The target is a DUF305 domain-containing protein from Alphaproteobacteria.

Target sequence: MRPFSLALLCCLPTLPVFAETMDHTAHQAPVSEASQAYLDASAAMHEQMDQKLTGNPDVDFIRGMIPHHQGAVAMAQAVLKYGSDPEVRKLAQGVIAAQEAEIAWMTNWLANQDEKPMN

Starting minibinder: QNISEKELSRLLGNVFDAAMEMEDEPRKEQEEYLLNIARLFMTAFGFSEKEQEEVIAEMKKIMKEMAGEEPEVWIKAVLQELKDAIMAKQ

Predicted structure:
């Protein structure tokens, strides 16, 4: 008397369920760190762009564009740290170059809007 | 023309970090990147073409004098020259 069943259990083709385990789950380098850097940049940008409007469209443009540019720089920094494509890295270098200079211009322009010969 | 030295240092700190990410590239590429950034910044602060060429010439002199230095040293020195020029313009 052979009870069974034991051979049947060995035949569970749930082993091919392991086709789903074949690997497709092999982890690449820490993608989650790069993704987190992008998420952090986006969250900081949106938080800082959520400002009460003054009603002056020139001022309101500049006040919104500074944090927008800072977010773009943060994303460019992230891709320089985690990315590997040389063309994308070159683009990110260009983003930092141009947008940091624009932040400088916008920051200075905004400061001059509140300044009269003071003082 | 009221950017604080602290804020300008913050922006140029991001430039420093970006230039350091070019460590696998020829030094000439880092130099050209920084010269391009200097022109962009000086344009933003209303430097004339003549004023820009004077600052660029001094930055190139620093680059040449520090040809043997590590990137974190010579890049910082070059960016300090740009920062000093912008602060003096104000």
């Amino acid at each position: 008397m052979r009870p069974f069943s034991l051979a049947l259990l060995c035949c569970l083709p749930t082993l091919p369920v392991f086709a789903e385990t074949m690997d497709h789950t092999a982890h690449q380098a820490p993608v989650s760190e790069a993704s987190q850097a992008y998420l952090d940049a986006s969250a900081a940008m949106h938080e800082q762009m959520d400002q009460k409007l003054t009603g002056n469209p020139d001022v309101d443009f500049i006040r919104g564009m500074i944090p927008h540019h800072q977010g773009a720089v943060a994303m460019a920094q992230a891709v320089l740290k985690y990315g590997s494509d040389p063309e994308v890295r070159k683009l990110a270098q260009g983003v930092i170059a141009a947008q940091e200079a624009e932040i400088a211009w916008m920051t200075n322009w905004l400061a001059n809007q509140d300044e009269k010969p003071m003082n | 023309q009221n950017i604080s030295e602290k804020e300008l240092s913050r922006l140029l700190g991001n430039v420093f970090d970006a230039a350091m990410e070019m460590e696998d590239e020829p030094r000439k590429e880092q130099e050209e990147y920084l010269l391009n950034i200097a022109r962009l910044f000086m344009t933003a602060f209303g430097f004339s073409e003549k004023e820009q060429e004077e600052v660029i010439a001094e930055m190139k002199k620093i680059m040449k004098e520090m040809a043997g230095e590590e990137p974190e040293v010579w890049i910082k020195a070059v960016l300090q020259e740009l920062k000093d020029a912008i602060m003096a313009k104000q």

None of these binders has been made or tested, so every structure and binding effect is a prediction.

Is Ala19His+Phe45Gln a poorer binder than the starting design, the current lead? Binder Ala19, in helix 1, has no consistent partner, while Phe45, in helix 2, rests against target Ala104 and Asn108.

Result: Yes, it is predicted to be poorer, and no reliable complex emerges. Trading an aromatic ring for a polar amide may cost packing, though the histidine could also contribute.

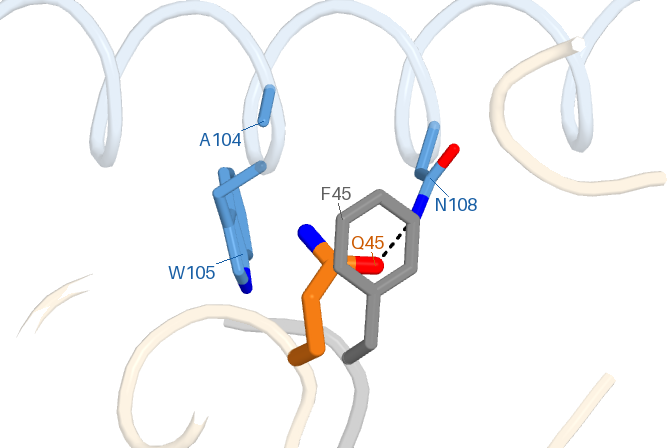
Phe45Gln beside target Ala104, Trp105 and Asn108, with the old side chain gray, the new one orange and target residues blue. Here and below, any dashes link polar atoms that lie close in one sampled model; a bond that most other predictions lack is treated as absent in the text.

Is Arg10Lys+Ala18Val favourable or unfavourable for binding? In binder helix 1, Arg10 grazes target Gln70, while Ala18 sits against target Ile96 and makes a backbone hydrogen bond with target Gln93.

Result: Unfavourable, by prediction. The candidate cannot be placed with confidence. Branched valine may crowd a space that suits alanine, but this pair cannot separate the two replacements.

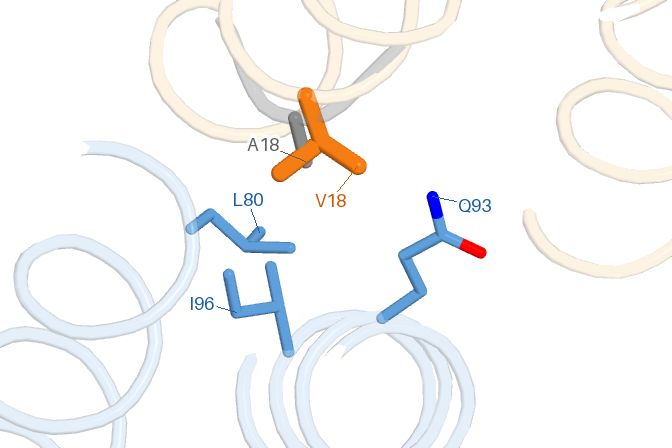
Ala18Val with target Leu80, Gln93 and Ile96.

How does Leu11Gln+Leu40Lys alter recognition of the target? Binder Leu11, in helix 1, lies against target Ile103 and Ala104, and Leu40, in helix 2, covers target Ala97.

Result: Predicted recognition worsens, and the binding arrangement becomes uncertain. Both replacements bring polar groups to nonpolar surfaces, where they would probably shed water without gaining a partner. Either could be responsible.

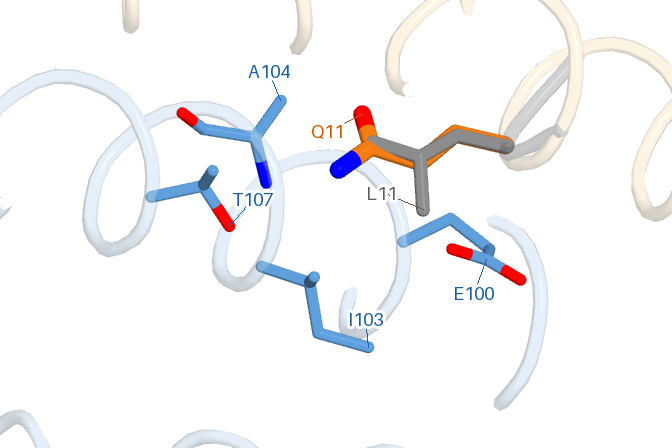
Leu11Gln with target Glu100, Ile103, Ala104 and Thr107.

What's the verdict on Glu21Ser+Phe45Leu? Binder Glu21, in helix 1, touches target Leu80 and forms a salt bridge and a backbone hydrogen bond with target Arg89. Binder Phe45 meets target Ala104 and Asn108.

Result: Favourable, with a large predicted improvement, and this candidate becomes the current lead. Ser21 gives up the salt bridge, keeps the other contacts and hydrogen-bonds to target Gln93, which loses its bond to binder Ala18. Leu45 retains the ring's partners. Smaller side chains may let the helices sit together more comfortably, though neither replacement can take sole credit.

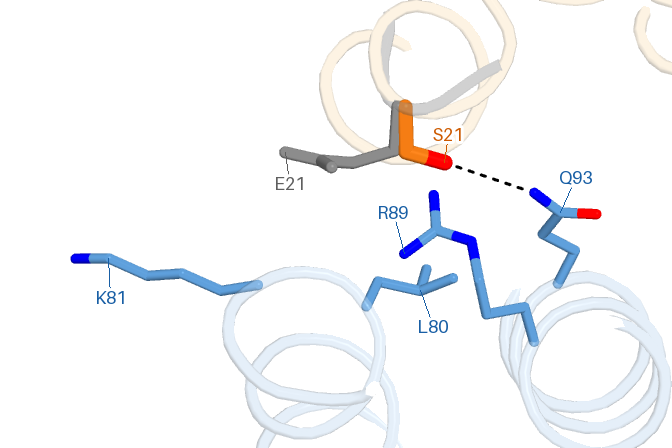
Glu21Ser with target Leu80, Lys81, Arg89 and Gln93.

Is Ile3Met+Leu45Phe a poorer binder than the current lead? Ile3, in the binder's opening loop, leans on target Ala104, while binder Leu45 touches target Ala104 and Asn108.

Result: Yes, it is expected to be poorer. Met3 additionally reaches target Thr107, but the restored Phe45 keeps only target Ala104. That fits a preference for leucine at position 45, although flexible methionine may carry its own cost.

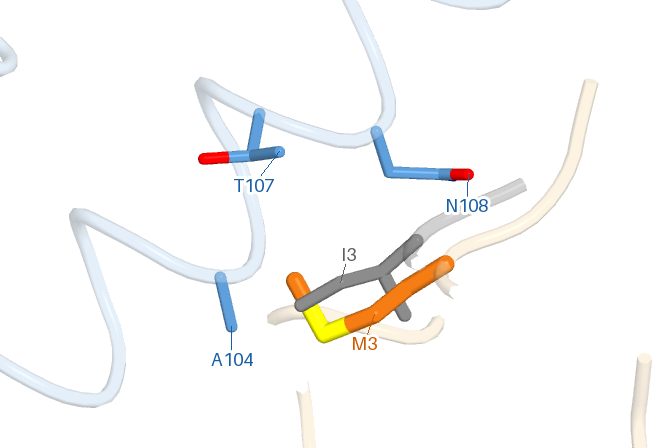
Ile3Met with target Ala104, Thr107 and Asn108.

Is Asn14Glu favourable or unfavourable? Binder Asn14, in helix 1, hydrogen-bonds to target Gln77 and Glu100 and also nestles against the latter.

Result: Strongly unfavourable for predicted binding, with no dependable structure for the complex. Asparagine's amide can donate hydrogen bonds, whereas a charged glutamate side chain cannot, and it would probably repel target Glu100 as well.

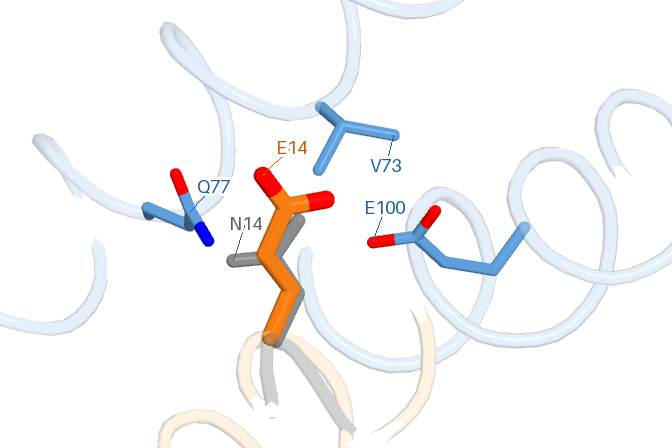
Asn14Glu with target Val73, Gln77 and Glu100.

How does Ala18Arg alter recognition? In the current lead, the small binder Ala18 tucks against target Ile96.

Result: Modelled recognition worsens sharply, and no convincing fit appears. Long, charged arginine is probably hard to accommodate against this nonpolar spot. A shortage of room would also fit the earlier valine candidate.

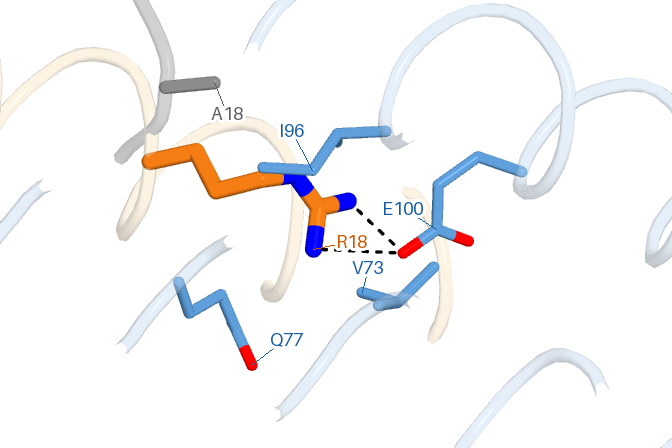
Ala18Arg with target Val73, Gln77, Ile96 and Glu100.

What's the verdict on Phe41Ile? Binder Phe41, in helix 2, spreads its ring across target Glu100, Ala101 and Ala104.

Result: Unfavourable, with weaker predicted binding. Ile41 reaches only target Ala101, and binder Ile3, Leu11 and Asn14 lose packing against target Ala104, Ile103 and Glu100, respectively. A new salt bridge from binder Arg10 to target Glu100 does not compensate. The broad ring appears to help seat its neighbours too.

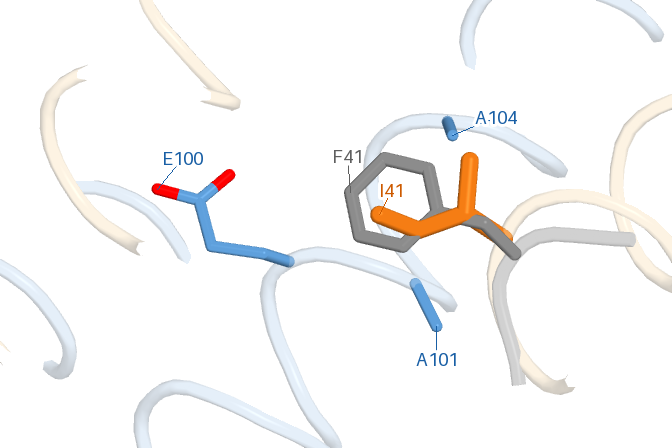
Phe41Ile with target Glu100, Ala101 and Ala104.

Is Asn2Gly+Asn36Lys a poorer binder than the current lead? Binder Asn2, in the opening loop, brushes target Asn108 and Ala111, and binder Asn36, in helix 2, just reaches target Ala97.

Result: No, it is predicted to be about equivalent, and the current lead stays. Gly2 adds a light touch on target Asn112, while Lys36 has no lasting partner. Binder Gln1 gains contact with target Glu115, but binder Ser21 loses its hydrogen bond to target Gln93, so gains and losses may cancel.

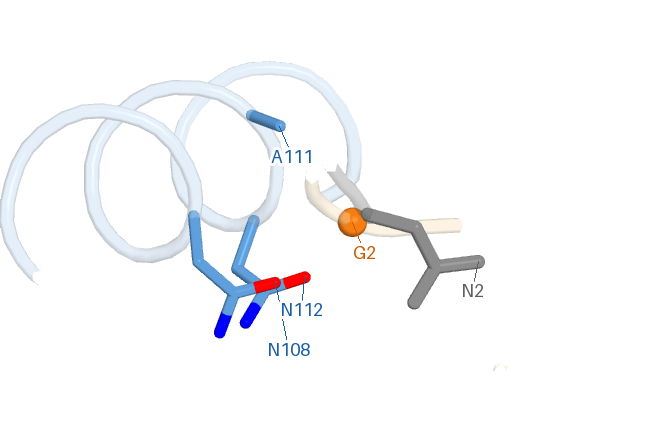
Asn2Gly with target Asn108, Ala111 and Asn112.

Is Val15Ile favourable or unfavourable? Binder Val15, in helix 1, rests on target Glu100.

Result: Neither; it looks neutral in the prediction and is not kept. Ile15 holds that contact and extends to target Ile96. There seems to be room for the extra carbon, but little reward for it.

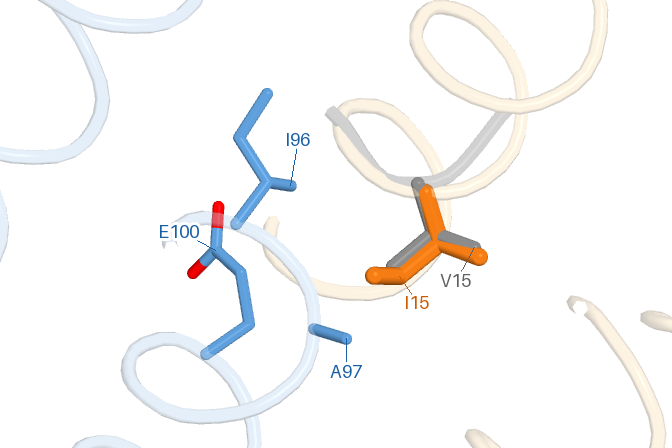
Val15Ile with target Ile96, Ala97 and Glu100.

How does Ala44Leu alter recognition? Binder Ala44, in helix 2, sits against the ring system of target Trp105.

Result: Predicted recognition worsens. Leu44 still meets target Trp105 and adds Ala101 and Glu102, so the contacts alone do not explain the decline. Perhaps the bulkier side chain fits only with strain.

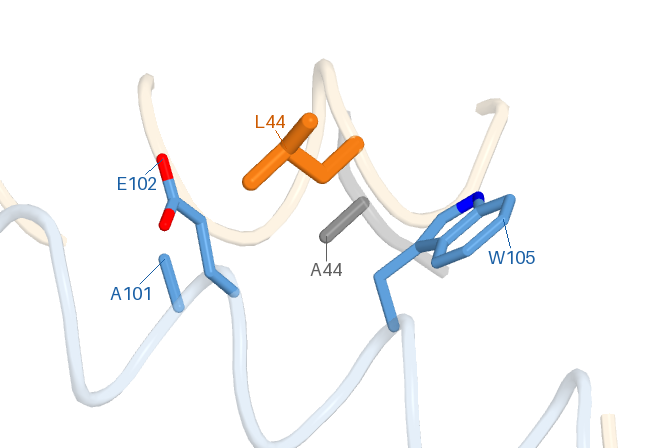
Ala44Leu with target Ala101, Glu102 and Trp105.

What's the verdict on Gln1Pro+Arg10Lys? Gln1, at the binder's tip, lies against target Asn112 and makes a backbone hydrogen bond with it. Binder Arg10 skims target Gln70 and Ile103.

Result: Neutral. Computed binding is essentially unchanged, and neither replacement is carried forward. Pro1 only grazes target Asn108, Lys10 makes no stable contact, and binder Glu7 now meets target Thr107. Both positions look peripheral, which points toward valine as the problem in Arg10Lys+Ala18Val.

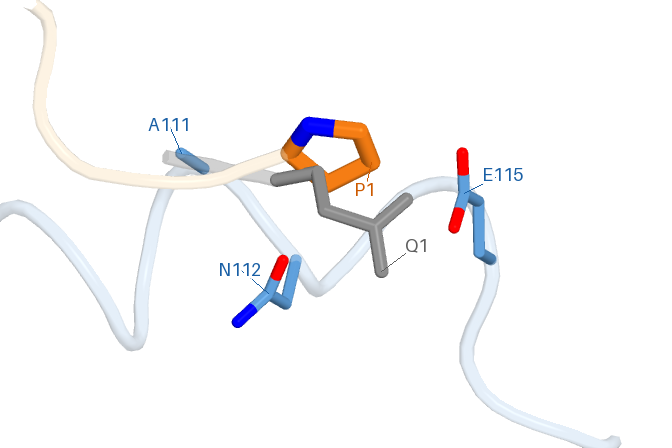
Gln1Pro with target Ala111, Asn112 and Glu115.

Is the candidate with Asn2Gly alone a poorer binder than the current lead? Binder Asn2 has only glancing contact with target Asn108 and Ala111.

Result: No, it is predicted to be a better binder and becomes the current lead. Gly2 lightly touches those residues and target Asn112, while binder Gln1 gains a backbone hydrogen bond with target Glu115. Glycine's flexibility may help the loop settle, a benefit that Asn36Lys apparently offset in the earlier pair.

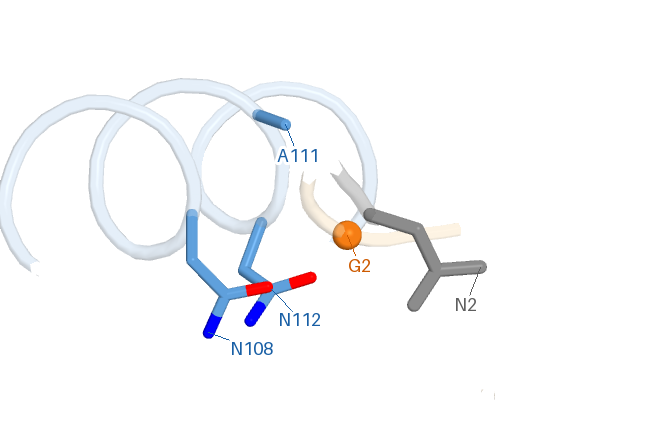
Asn2Gly beside target Asn108, Ala111 and Asn112.

Is Phe41Tyr favourable or unfavourable? The replacement adds a hydroxyl to the binder ring that covers target Glu100, Ala101 and Ala104.

Result: Strongly unfavourable, by prediction, leaving no trustworthy arrangement to inspect. The hydroxyl may lack both room and a hydrogen-bond partner. Together with the isoleucine candidate, this suggests the site favours phenylalanine's particular shape and nonpolar edge.

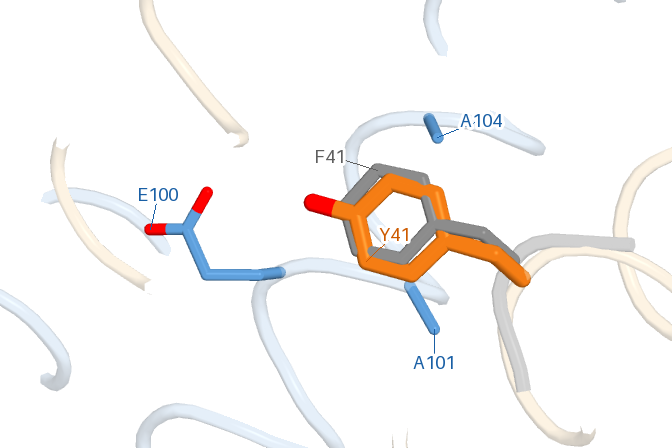
Phe41Tyr with target Glu100, Ala101 and Ala104.

How does Ala18Arg alter recognition now that the current lead carries Gly2? Binder Ala18 still faces target Ile96.

Result: Predicted recognition again becomes much worse, with no credible bound structure. A change in the distant loop presumably does nothing to relieve crowding here.

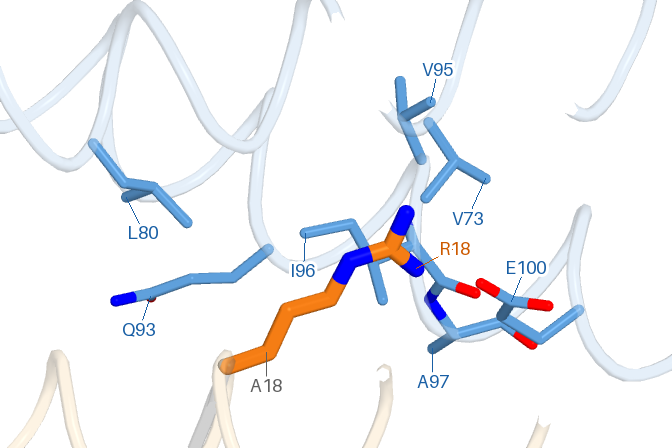
Ala18Arg, laid onto the earlier design's pose, with target residues including Leu80, Gln93, Ile96 and Glu100.

What's the verdict on Ile37Ala? Binder Ile37, in helix 2, presses against target Ala97.

Result: Favourable. Predicted binding improves, and this candidate becomes the current lead. Ala37 scarcely reaches target Ala97, but binder Leu11 gains packing against target Glu100, and binder Leu40 against target Ala98. Removing bulk may allow these neighbours to approach more closely.

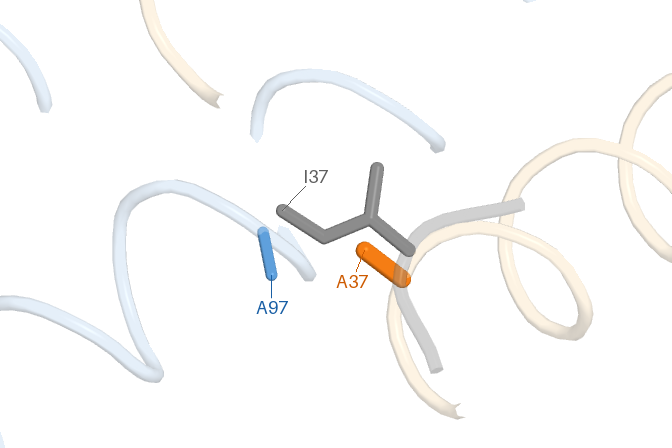
Ile37Ala with target Ala97.

The best design overall carries Asn2Gly+Glu21Ser+Ile37Ala+Phe45Leu. It is predicted to bind far better than the starting design, and its interface is modelled with confidence.

Final sequence: QGISEKELSRLLGNVFDAAMSMEDEPRKEQEEYLLNAARLFMTALGFSEKEQEEVIAEMKKIMKEMAGEEPEVWIKAVLQELKDAIMAKQ

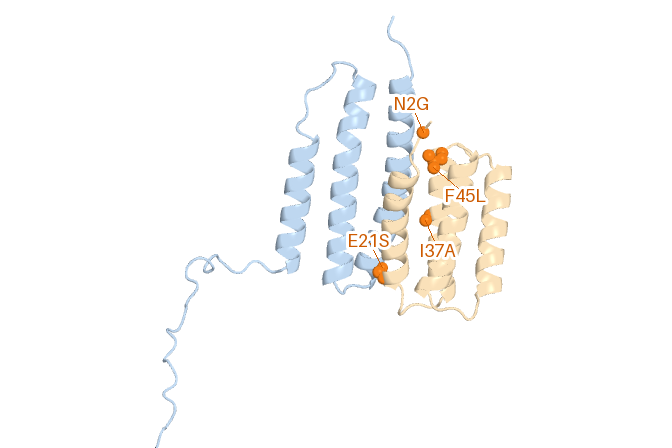
The whole final complex, with the target pale blue, the binder pale orange and side chains that differ from the start as orange spheres.

For this target, the predictions favour two binder helices fitted closely against an alanine-rich helical surface. The nonpolar centre uses binder Leu11 against target Glu100, Ile103 and Ala104, binder Leu40 against target Ala97 and Ala98, and binder Phe41 across target Glu100, Ala101 and Ala104. Binder Ile3 and Leu45 extend that patch, and position 15 accepts valine or isoleucine.

The favoured polar contacts come from uncharged side chains: binder Asn14 bonds to target Gln77 and Glu100, and binder Ser21 to target Gln93, although Ser21 and Leu45 were only introduced together. Binder Met22 and Tyr33 also engage target Gln93 but were never varied. Elsewhere the predictions favour small binder residues, with alanine at positions 18, 37 and 44, opposite target Ile96, Ala97 and Trp105, and glycine at position 2.

They argue against a negative charge at binder position 14, bulk at 18 or 44, and isoleucine or tyrosine at 41. Polar replacements at 11, 40 and 45 also look risky, though that evidence comes only from paired changes.